How do you hold on to a helical surface that is partly oily and partly polar? Hydrophobic side chains gain from being buried, while charged and polar groups give up their water only at a price, and a binder has to accommodate both. That was the problem posed by this site on RNA polymerase subunit sigma-70 from Flavobacteriaceae.

The target sequence, possibly a single domain of the protein: MKNKDKEIDTKLILDYQSGKSSAFIVLVKRWHVGFCKLACFYVKDRDVAKDIAQESWTIIYNKLEDLKDPMKFKSWAISIVTRRAIDFLRAQEREQKRKIEYQALVSNNQDETEGDREEIKRILLQEIQKLSSDHQQVLQLFYVESYSLKEIGNTLGISVGTTKSRLFHAREQLKKVILKYRKNGRI

The starting binder, a nanobody: QVQLVESGGGVVQPGRSLRLSCAASGSIIAIFTMGWYRQAPGKQRELVASIGVFEGDTNYADSVKGRFTISRDNSKNTMYLQMNSLKPEDTAVYYCYARALVRLPNGRGRTEEYWGQGTQVTVSS

A model of the two together, with the target as the first chain:
């Protein structure tokens, strides 16, 4: 019977809603490991799972006033963690697709001349040098050194979210340059 | 207004020990990760050790495994780094790091990352 858990969570939620802010920390300590395990079931990566659980706690904190029945905290919070994990998987699939598009764009499986290929490489090297050092670092680690987003974050001392954002912006800038070159010929 | 305050740095001889402390203060709802990073002259900042919500949730750089121990006092929002068998290669500025859910002035929560000002550790003969 799980009524004791529901009673404990209800008391903590009511305490929090009455102004006892320390009650929220107790909820985190009760559920955090379980939420990490739940996220890890989906993403198969302990560090990513911790990030998902942490993001979920921010959402839970901000929406806790909207929870009408504190007895339903567990099922409600689990749905938040599950949604964040699924969203990560969808974003990861989009990132892998973009990595393949970038490699294909640079490699060009079309019948380009050797001169065109060398010109595209030269333009890319010039544009990479124009990027901020933060963007250059994430491109180098991800594409040349084949680091995961987690490894990049650990190496650079930044979050996985920051790594993803830097990669996205750097990649979009380079993609625009290559598409402009191919559309207009030589620039 | 979260602040991380480091202490315990200094100059020591090789083979000796230091203990670093980092206290977190401010409108903190929960601290998810605390850690120590270091940066030696001419090198990039690197993770030394981190600790999560629970005491056993630790991670160490290979270069410090078995010599350094990270711990956390849950009641004080304080993290410690026990640095044993120090080597000249450990010379660096050590930065406290935290990732925490904090309460903004408008009452909403946000996950934020915080850095201390750094403390110098010098290991020289």
């Amino acid at each position: 019977m799980k009524n004791k858990d529901k009673e404990i969570d209800t008391k903590l939620i009511l305490d929090y809603q009455s102004g006892k802010s320390s009650a929220f920390i107790v909820l985190v300590k009760r559920w955090h490991v379980g939420f990490c395990k739940l996220a890890c079931f989906y993403v198969k990566d302990r560090d990513v799972a911790k990030d998902i659980a942490q993001e979920s706690w921010t959402i839970i904190y901000n929406k806790l006033e909207d929870l009408k029945d504190p007895m339903k905290f567990k099922s409600w919070a689990i749905s938040i963690v599950t949604r964040r994990a699924i969203d990560f998987l969808r974003a990861q699939e989009r990132e892998q697709k973009r990595k393949i598009e970038y490699q294909a764009l640079v490699s060009n499986n079309q019948d380009e001349t050797e001169g065109d290929r060398e010109e595209i490489k030269r333009i890319l090297l010039q544009e990479i040098q124009k990027l901020s050092s933060d963007h250059q670092q994430v491109l180098q680690l991800f594409y040349v050194e084949s680091y995961s987003l987690k490894e990049i974050g650990n190496t650079l001392g930044i979050s996985v979210g920051t790594t993803k954002s830097r990669l996205f912006h750097a990649r979009e800038q380079l993609k625009k340059v290559i598409l402009k070159y191919r559309k207009n010929g030589r620039i | 207004q979260v602040q991380l305050v480091e202490s315990g740095g200094g100059v020591v001889q090789p083979g000796r020990s230091l203990r670093l402390s980092c206290a977190a203060s401010g409108s903190i709802i929960a601290i998810f990760t605390m850690g120590w990073y270091r940066q030696a002259p001419g090198k990039q900042r690197e993770l030394v050790a981190s600790i999560g919500v629970f005491e056993g949730d630790t991670n160490y750089a290979d270069s410090v495994k078995g010599r350094f121990t990270i711990s956390r006092d849950n009641s004080k929002n304080t993290m410690y780094l026990q640095m044993n068998s120090l080597k000249p290669e450990d010379t660096a500025v050590y930065y406290c790091y935290a990732r925490a859910l904090v309460r903004l002035p408008n009452g909403r929560g946000r996950t934020e990352e915080y850095w201390g000002q750094g403390t110098q550790v010098t290991v020289s003969s």

Numbering runs sequentially along each chain, with no antibody scheme applied. Every structure and binding outcome here was computed, and none was measured. All replacements were in the binder, and each variant was compared with its parent, the best design up to that point.

## Variant 1: CDR1, CDR2 and CDR3

With F32->V, D57->E and E113->K in place, predicted binding fell.

In CDR1, F32 had rested against the target's Q54 and W57. The smaller valine met target H32 and Q54 but no longer reached the tryptophan. In CDR2, E57 kept the salt bridge to target K50 and added one to R46, while CDR3 position 113 stayed peripheral. Losing the aromatic contact was a plausible cost, though the replacements could not be separated. We kept the parent.

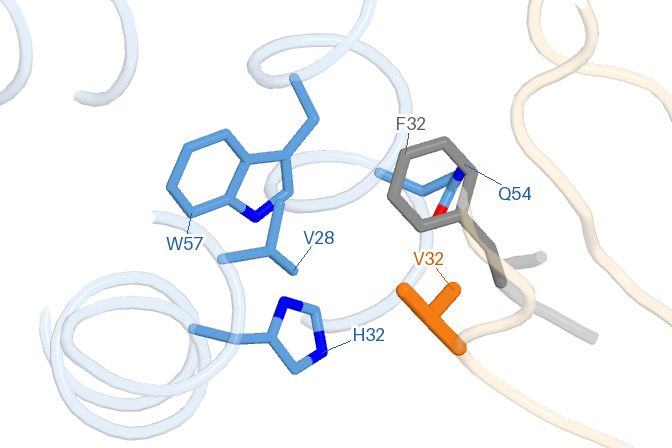
F32->V beside target V28, H32, Q54 and W57, with the old side chain gray, the new one orange and the target's residues blue. These views use one predicted model apiece and draw its polar contacts as dashes; the text goes by what most predictions agree on, which may be fewer bonds.

## Variant 2: positions 32, 57 and 109

F32->N, D57->Q and G109->E — predicted call: far worse.

No reliable pose emerged, so there were no new contacts to read. In the parent, F32 lay against target W57, D57 paired with target K50, and the backbone of CDR3's G109 hydrogen-bonded to target N62. Removing the ring, removing the charge or adding an acid to that loop could each have hurt. The parent stayed.

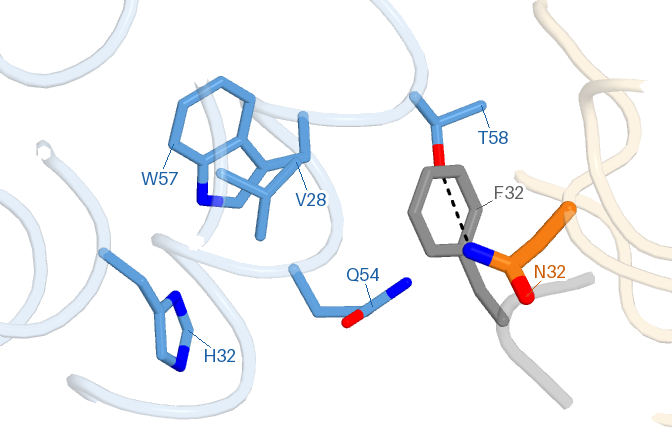
F32->N with target V28, H32, Q54, W57 and T58.

## Variant 3: positions 29, 30 and 103

So, the I29->V, A30->V and R103->K variant versus the parent: the variant was predicted to bind tighter.

In CDR1, V29 preserved the isoleucine's contacts with target F24 and Y61. Next door, A30 had only grazed target V28, whereas valine settled against target I25. CDR3 position 103 merely brushed target Y61 before and after. Fuller coverage of the hydrophobic patch was the likeliest explanation, and all three replacements went into the new parent.

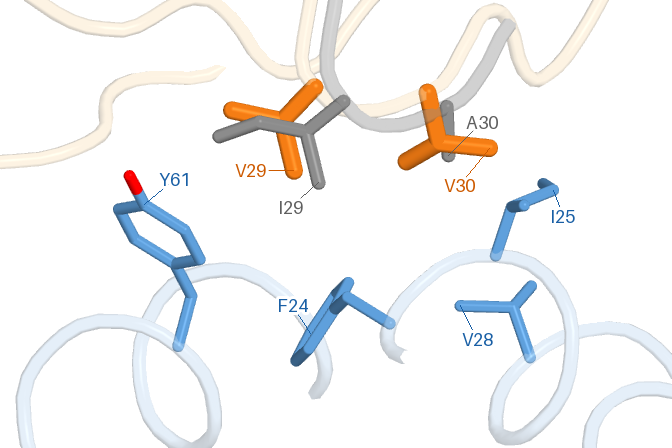
I29->V and A30->V with target F24, I25, V28 and Y61.

## Variant 4: positions 59 and 109

With N59->T and G109->P in place, modelled binding weakened.

CDR2 position 59 had no lasting contact with the target in either form, which points us toward 109. Proline touched target T58, Y61 and N62, but the backbone hydrogen bond to N62 disappeared. Proline lacks an amide hydrogen and restricts the backbone, and its added contacts apparently did not compensate. Neither replacement was kept.

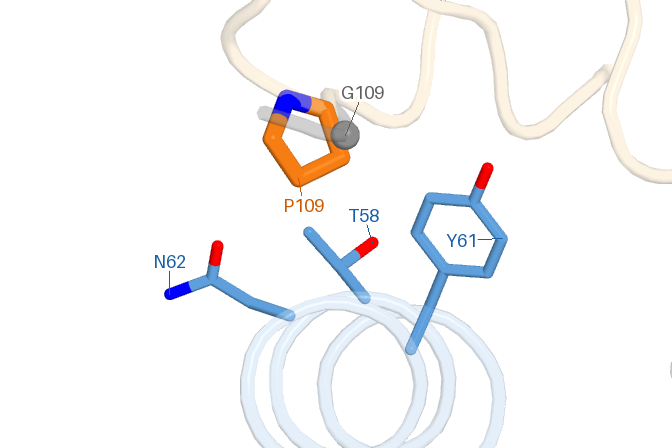
G109->P with target T58, Y61 and N62.

## Variant 5: positions 54, 108 and 109

F54->Y, R108->Y and G109->N — computed call: far worse.

In CDR2, F54 had spread across target K29, H32 and V33, but tyrosine retained only V33. In CDR3, Y108 lost the arginine's faint touch on target Y61 and N62. Yet N109 kept the backbone bond, added another hydrogen bond to N62 and met Y61. Extra bonding there did not rescue the variant, and the shrunken footprint at 54 may have contributed. The parent stood.

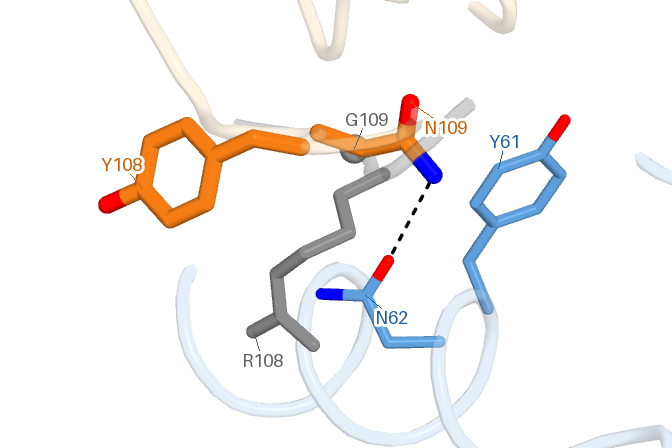
G109->N and R108->Y with target Y61 and N62.

## Variant 6: positions 101 and 111

So, the L101->N and T111->W variant versus the parent: the variant was expected to bind far more weakly.

Both positions are in CDR3. L101 had nestled among target F24, T58 and Y61, and asparagine kept only T58, as you might expect of a polar amide beside aromatic rings. Tryptophan gave up T111's hydrogen bond to T58 and made only glancing contacts. The binder's R99 also lost its hydrogen bond to target Q54. We stayed with the parent.

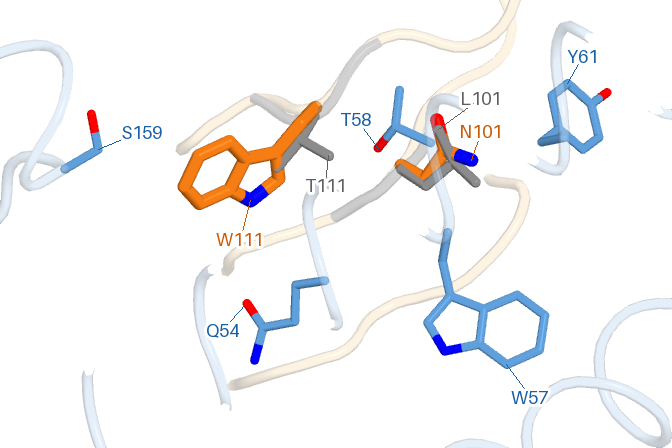
L101->N and T111->W with target Q54, W57, T58, Y61 and S159, the old binder laid onto the new pose.

## Variant 7: positions 54, 57 and 109

With F54->I, D57->N and G109->L in place, predicted binding fell steeply.

Isoleucine kept only target H32 of the phenylalanine's partners, and neutral N57 could not form the salt bridge to target K50. L109 retained the backbone bond and leaned on target Y61, but the pose shifted, and the binder's V29 and L101 both lost that tyrosine. The new leucine may have displaced them. Nothing was carried forward.

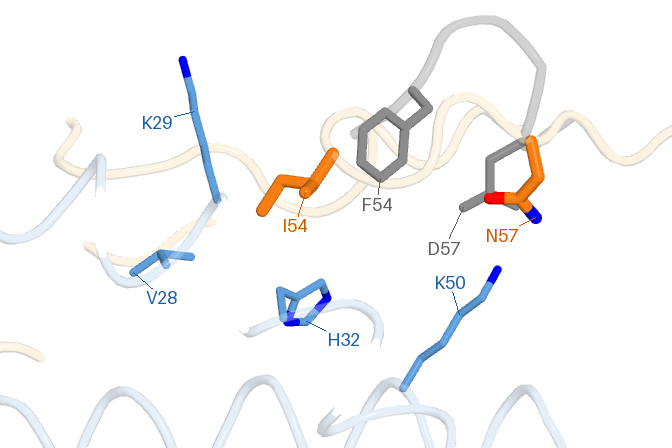
F54->I and D57->N with target V28, K29, H32 and K50, the old binder laid onto the new pose.

## Variant 8: positions 101 and 109

L101->D and G109->S — predicted call: far worse.

The model could not place this binder with any certainty. Aspartate put a charge where leucine had met target F24 and Y61, and burying it would presumably be costly. But the glycine that bonded to target N62 had changed too, so the aspartate could not take all the blame. The parent remained.

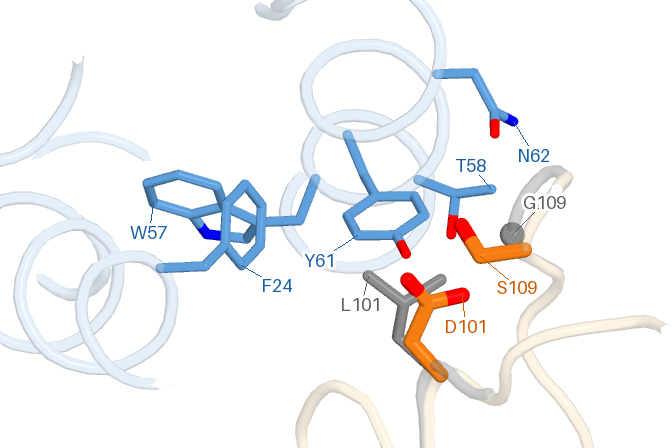
L101->D and G109->S with target F24, W57, T58, Y61 and N62, the variant laid onto the earlier design's pose.

## Variant 9: positions 57 and 109

So, the D57->Y and G109->S variant versus the parent: the variant was modelled as the weaker binder.

Serine kept the backbone bond to target N62 and touched Y61, so it did not in itself prevent docking. Tyrosine abandoned the salt bridge to target K50 and only skimmed R46. That lost charge pair was the most visible cost, and we kept the parent.

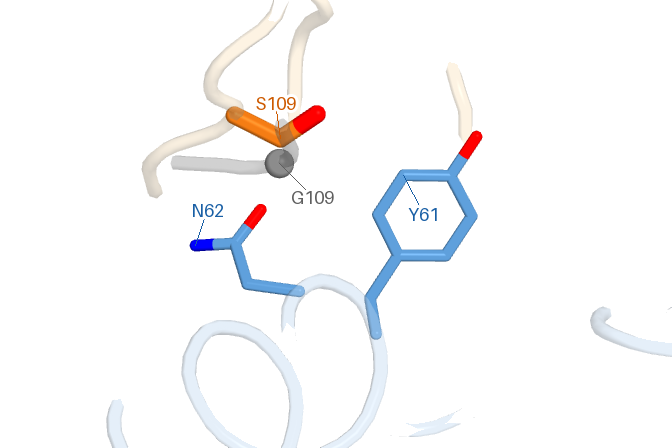
G109->S with target Y61 and N62, the old binder laid onto the new pose.

## Variant 10: positions 29 and 30

With V29->I and V30->M in place, predicted binding stayed about level.

Isoleucine touched target F24 and Y61 just as valine had, while methionine traded target I25 for V28. The binder's T33 also gained a hydrogen bond to target Q54. This stretch of CDR1 seemed to tolerate different aliphatic shapes, but with no clear gain, the valines stayed.

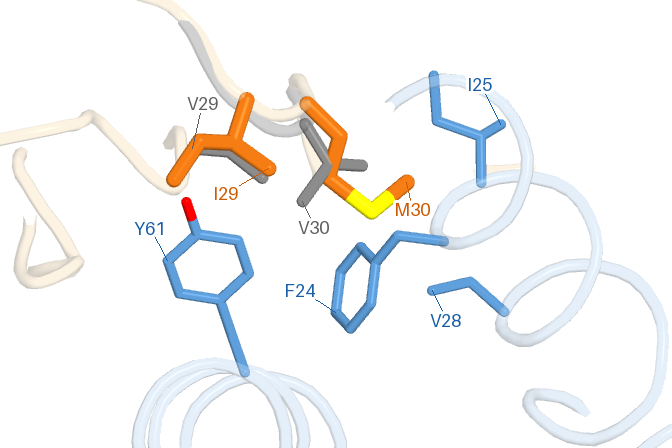
V29->I and V30->M with target F24, I25, V28 and Y61, the old binder laid onto the new pose.

## Variant 11: positions 54 and 111

F54->P and T111->L — computed call: better.

Proline sat against target V28 and H32, giving up K29 and V33. Leucine exchanged the hydrogen bond to target T58 for packing against Q54 and E55, whose side chains offer nonpolar carbon below their polar tips. The binder's F32 gained target H32, while V30 left I25. Proline may have steadied CDR2, or leucine may have buried more surface. The credit belonged to the pair, and this variant became the parent.

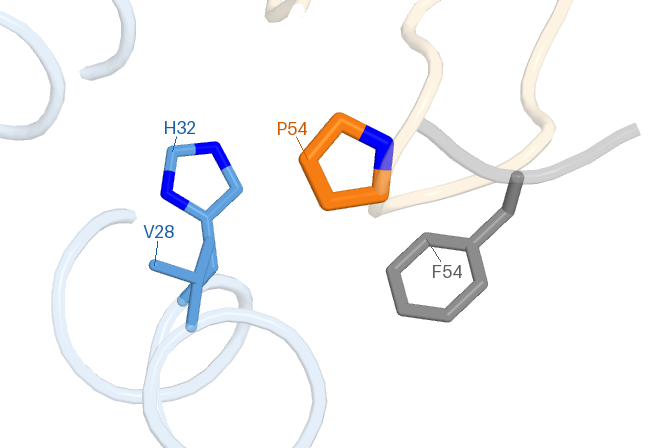
F54->P with target V28 and H32, the old binder laid onto the new pose.

## Variant 12: positions 29, 54 and 111

So, the V29->I, P54->V and L111->F variant versus the parent: the variant was predicted to bind less tightly.

Position 29 again kept its partners. V54 met target H32 and V33 but lost V28, and F111 kept target Q54 but lost E55. New contacts elsewhere, including a hydrogen bond from binder E113 to target S159, did not make up the difference. Shape seemed to matter beyond hydrophobicity alone, and the parent stood.

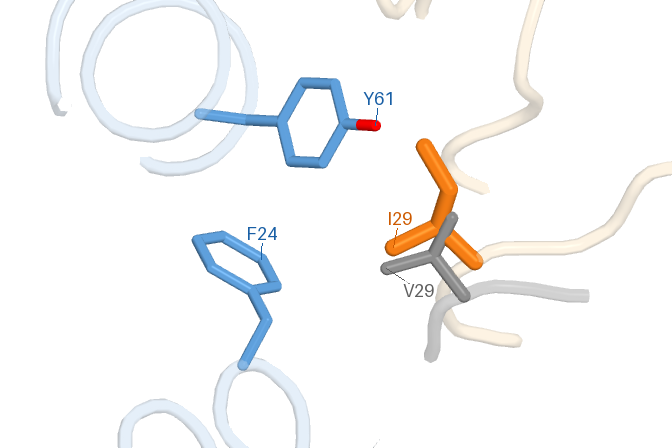
V29->I with target F24 and Y61.

## Variant 13: positions 109 and 111

With G109->L and L111->F in place, expected binding dropped sharply.

L109 leaned on target Y61, this time without the backbone bond to N62, and F111 again missed target E55. The binder's L101 lost both F24 and Y61 on the target, and P54 lost V28. As in variant 7, leucine at 109 appeared to compete with L101 for the tyrosine. We kept neither replacement.

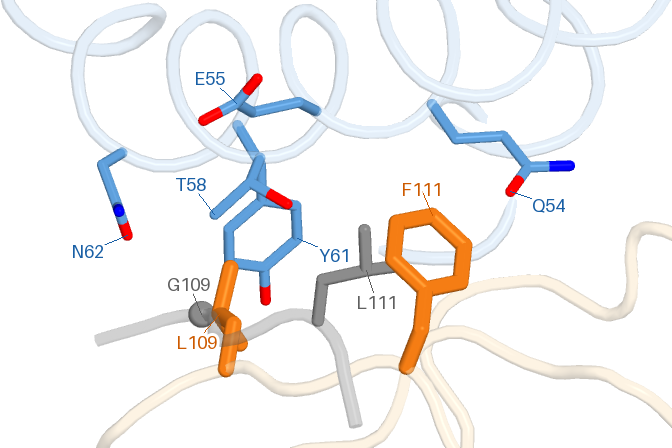
G109->L and L111->F with target Q54, E55, T58, Y61 and N62.

## Variant 14: positions 99, 109 and 110

R99->Y, G109->E and R110->L — predicted call: far worse.

No dependable pose was found. In the parent's CDR3, R99 had formed a salt bridge with target D51 and a hydrogen bond with Q54, G109 had bonded to N62, and R110 had only brushed T58. Removing two positive charges and adding a negative one plausibly suited a surface bearing D51 and E55 poorly. The parent stayed.

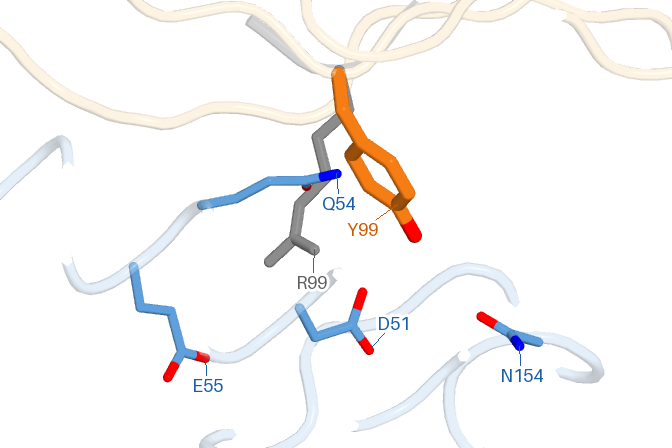
R99->Y with target D51, Q54, E55 and N154, the variant laid onto the earlier design's pose.

## Variant 15: positions 30, 108 and 111

So, the V30->Y, R108->H and L111->Y variant versus the parent: the variant was computed to bind more weakly.

Y30 met target I25 and V28, where valine had met F24 and V28. H108 and Y111 kept their predecessors' packing and added hydrogen bonds to target N62 and Q54, respectively. However, binder R99 lost its own bond to Q54, and P54 lost target V28. With gains as well as losses, the contacts did not clearly explain the result. Nothing was retained.

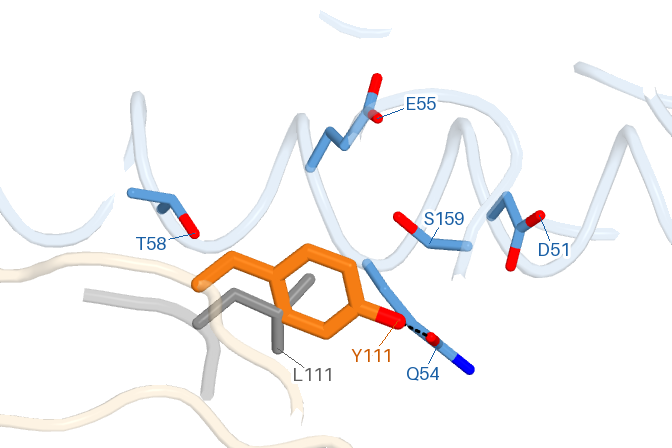
L111->Y with target D51, Q54, E55, T58 and S159.

## Variant 16: positions 99 and 110

With R99->Y and R110->L in place, predicted binding declined.

Tyrosine lay against target Q54 but supplied neither the hydrogen bond nor the salt bridge to D51, a likely cost. L110 found no stable partner, and binder P54 and L101 lost target V28 and F24, respectively. Notice that this was variant 14 without G109->E. Here a pose survived and the decline was smaller, so the glutamate had done harm of its own in that background. The parent stood.

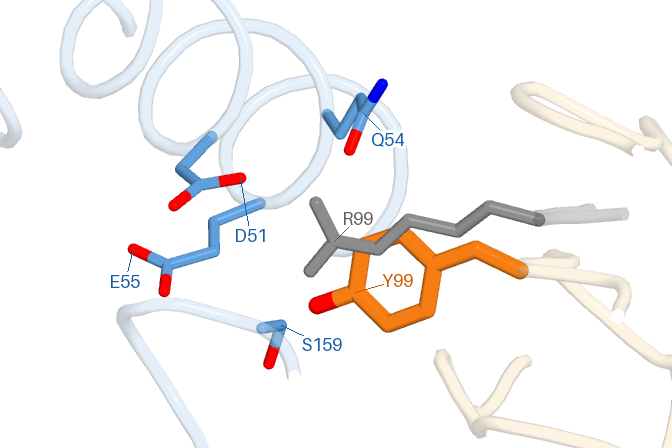
R99->Y with target D51, Q54, E55 and S159.

## What the site asks of a binder

The best design was variant 11, carrying I29->V, A30->V, F54->P, R103->K and T111->L. It had a confidently modelled interface and was predicted to bind far better than the start.

Its sequence: QVQLVESGGGVVQPGRSLRLSCAASGSIVVIFTMGWYRQAPGKQRELVASIGVPEGDTNYADSVKGRFTISRDNSKNTMYLQMNSLKPEDTAVYYCYARALVKLPNGRGRLEEYWGQGTQVTVSS

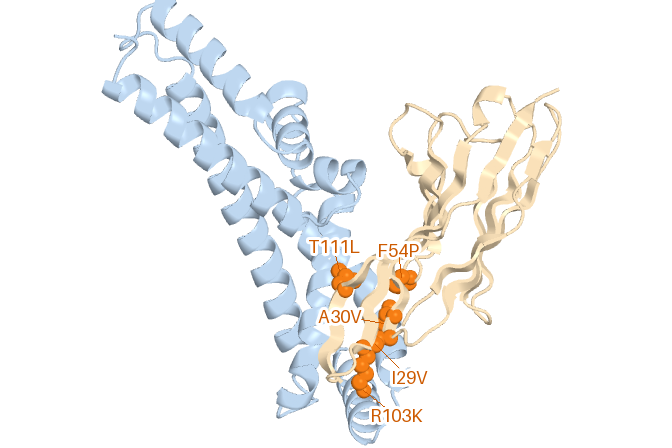
The whole final complex, with the target pale blue, the binder pale orange and side chains that differ from the start as orange spheres.

Since replacements always came in groups, most preferences are inferences. The predictions favored aliphatic side chains at binder positions 29, 30 and 101, covering target F24, V28 and Y61, and phenylalanine at 32, against target H32, Q54 and W57. They also favored proline at 54, against target V28 and H32, together with leucine at 111, along target Q54 and E55.

For the polar contacts, they favored binder D57 facing target K50, R99 facing target D51 and Q54, and glycine at 109, bonding through its backbone to target N62 while R108 rested alongside. The binder's E55, never varied, also engaged target H32 and K50.

They disfavored variants with polar residues at 101, smaller ones at 32, aromatics at 111, broken salt bridges, or any of the replacements tried at 109. Added contacts often came with weaker predicted binding, so each new one needs weighing against what its neighbors lose.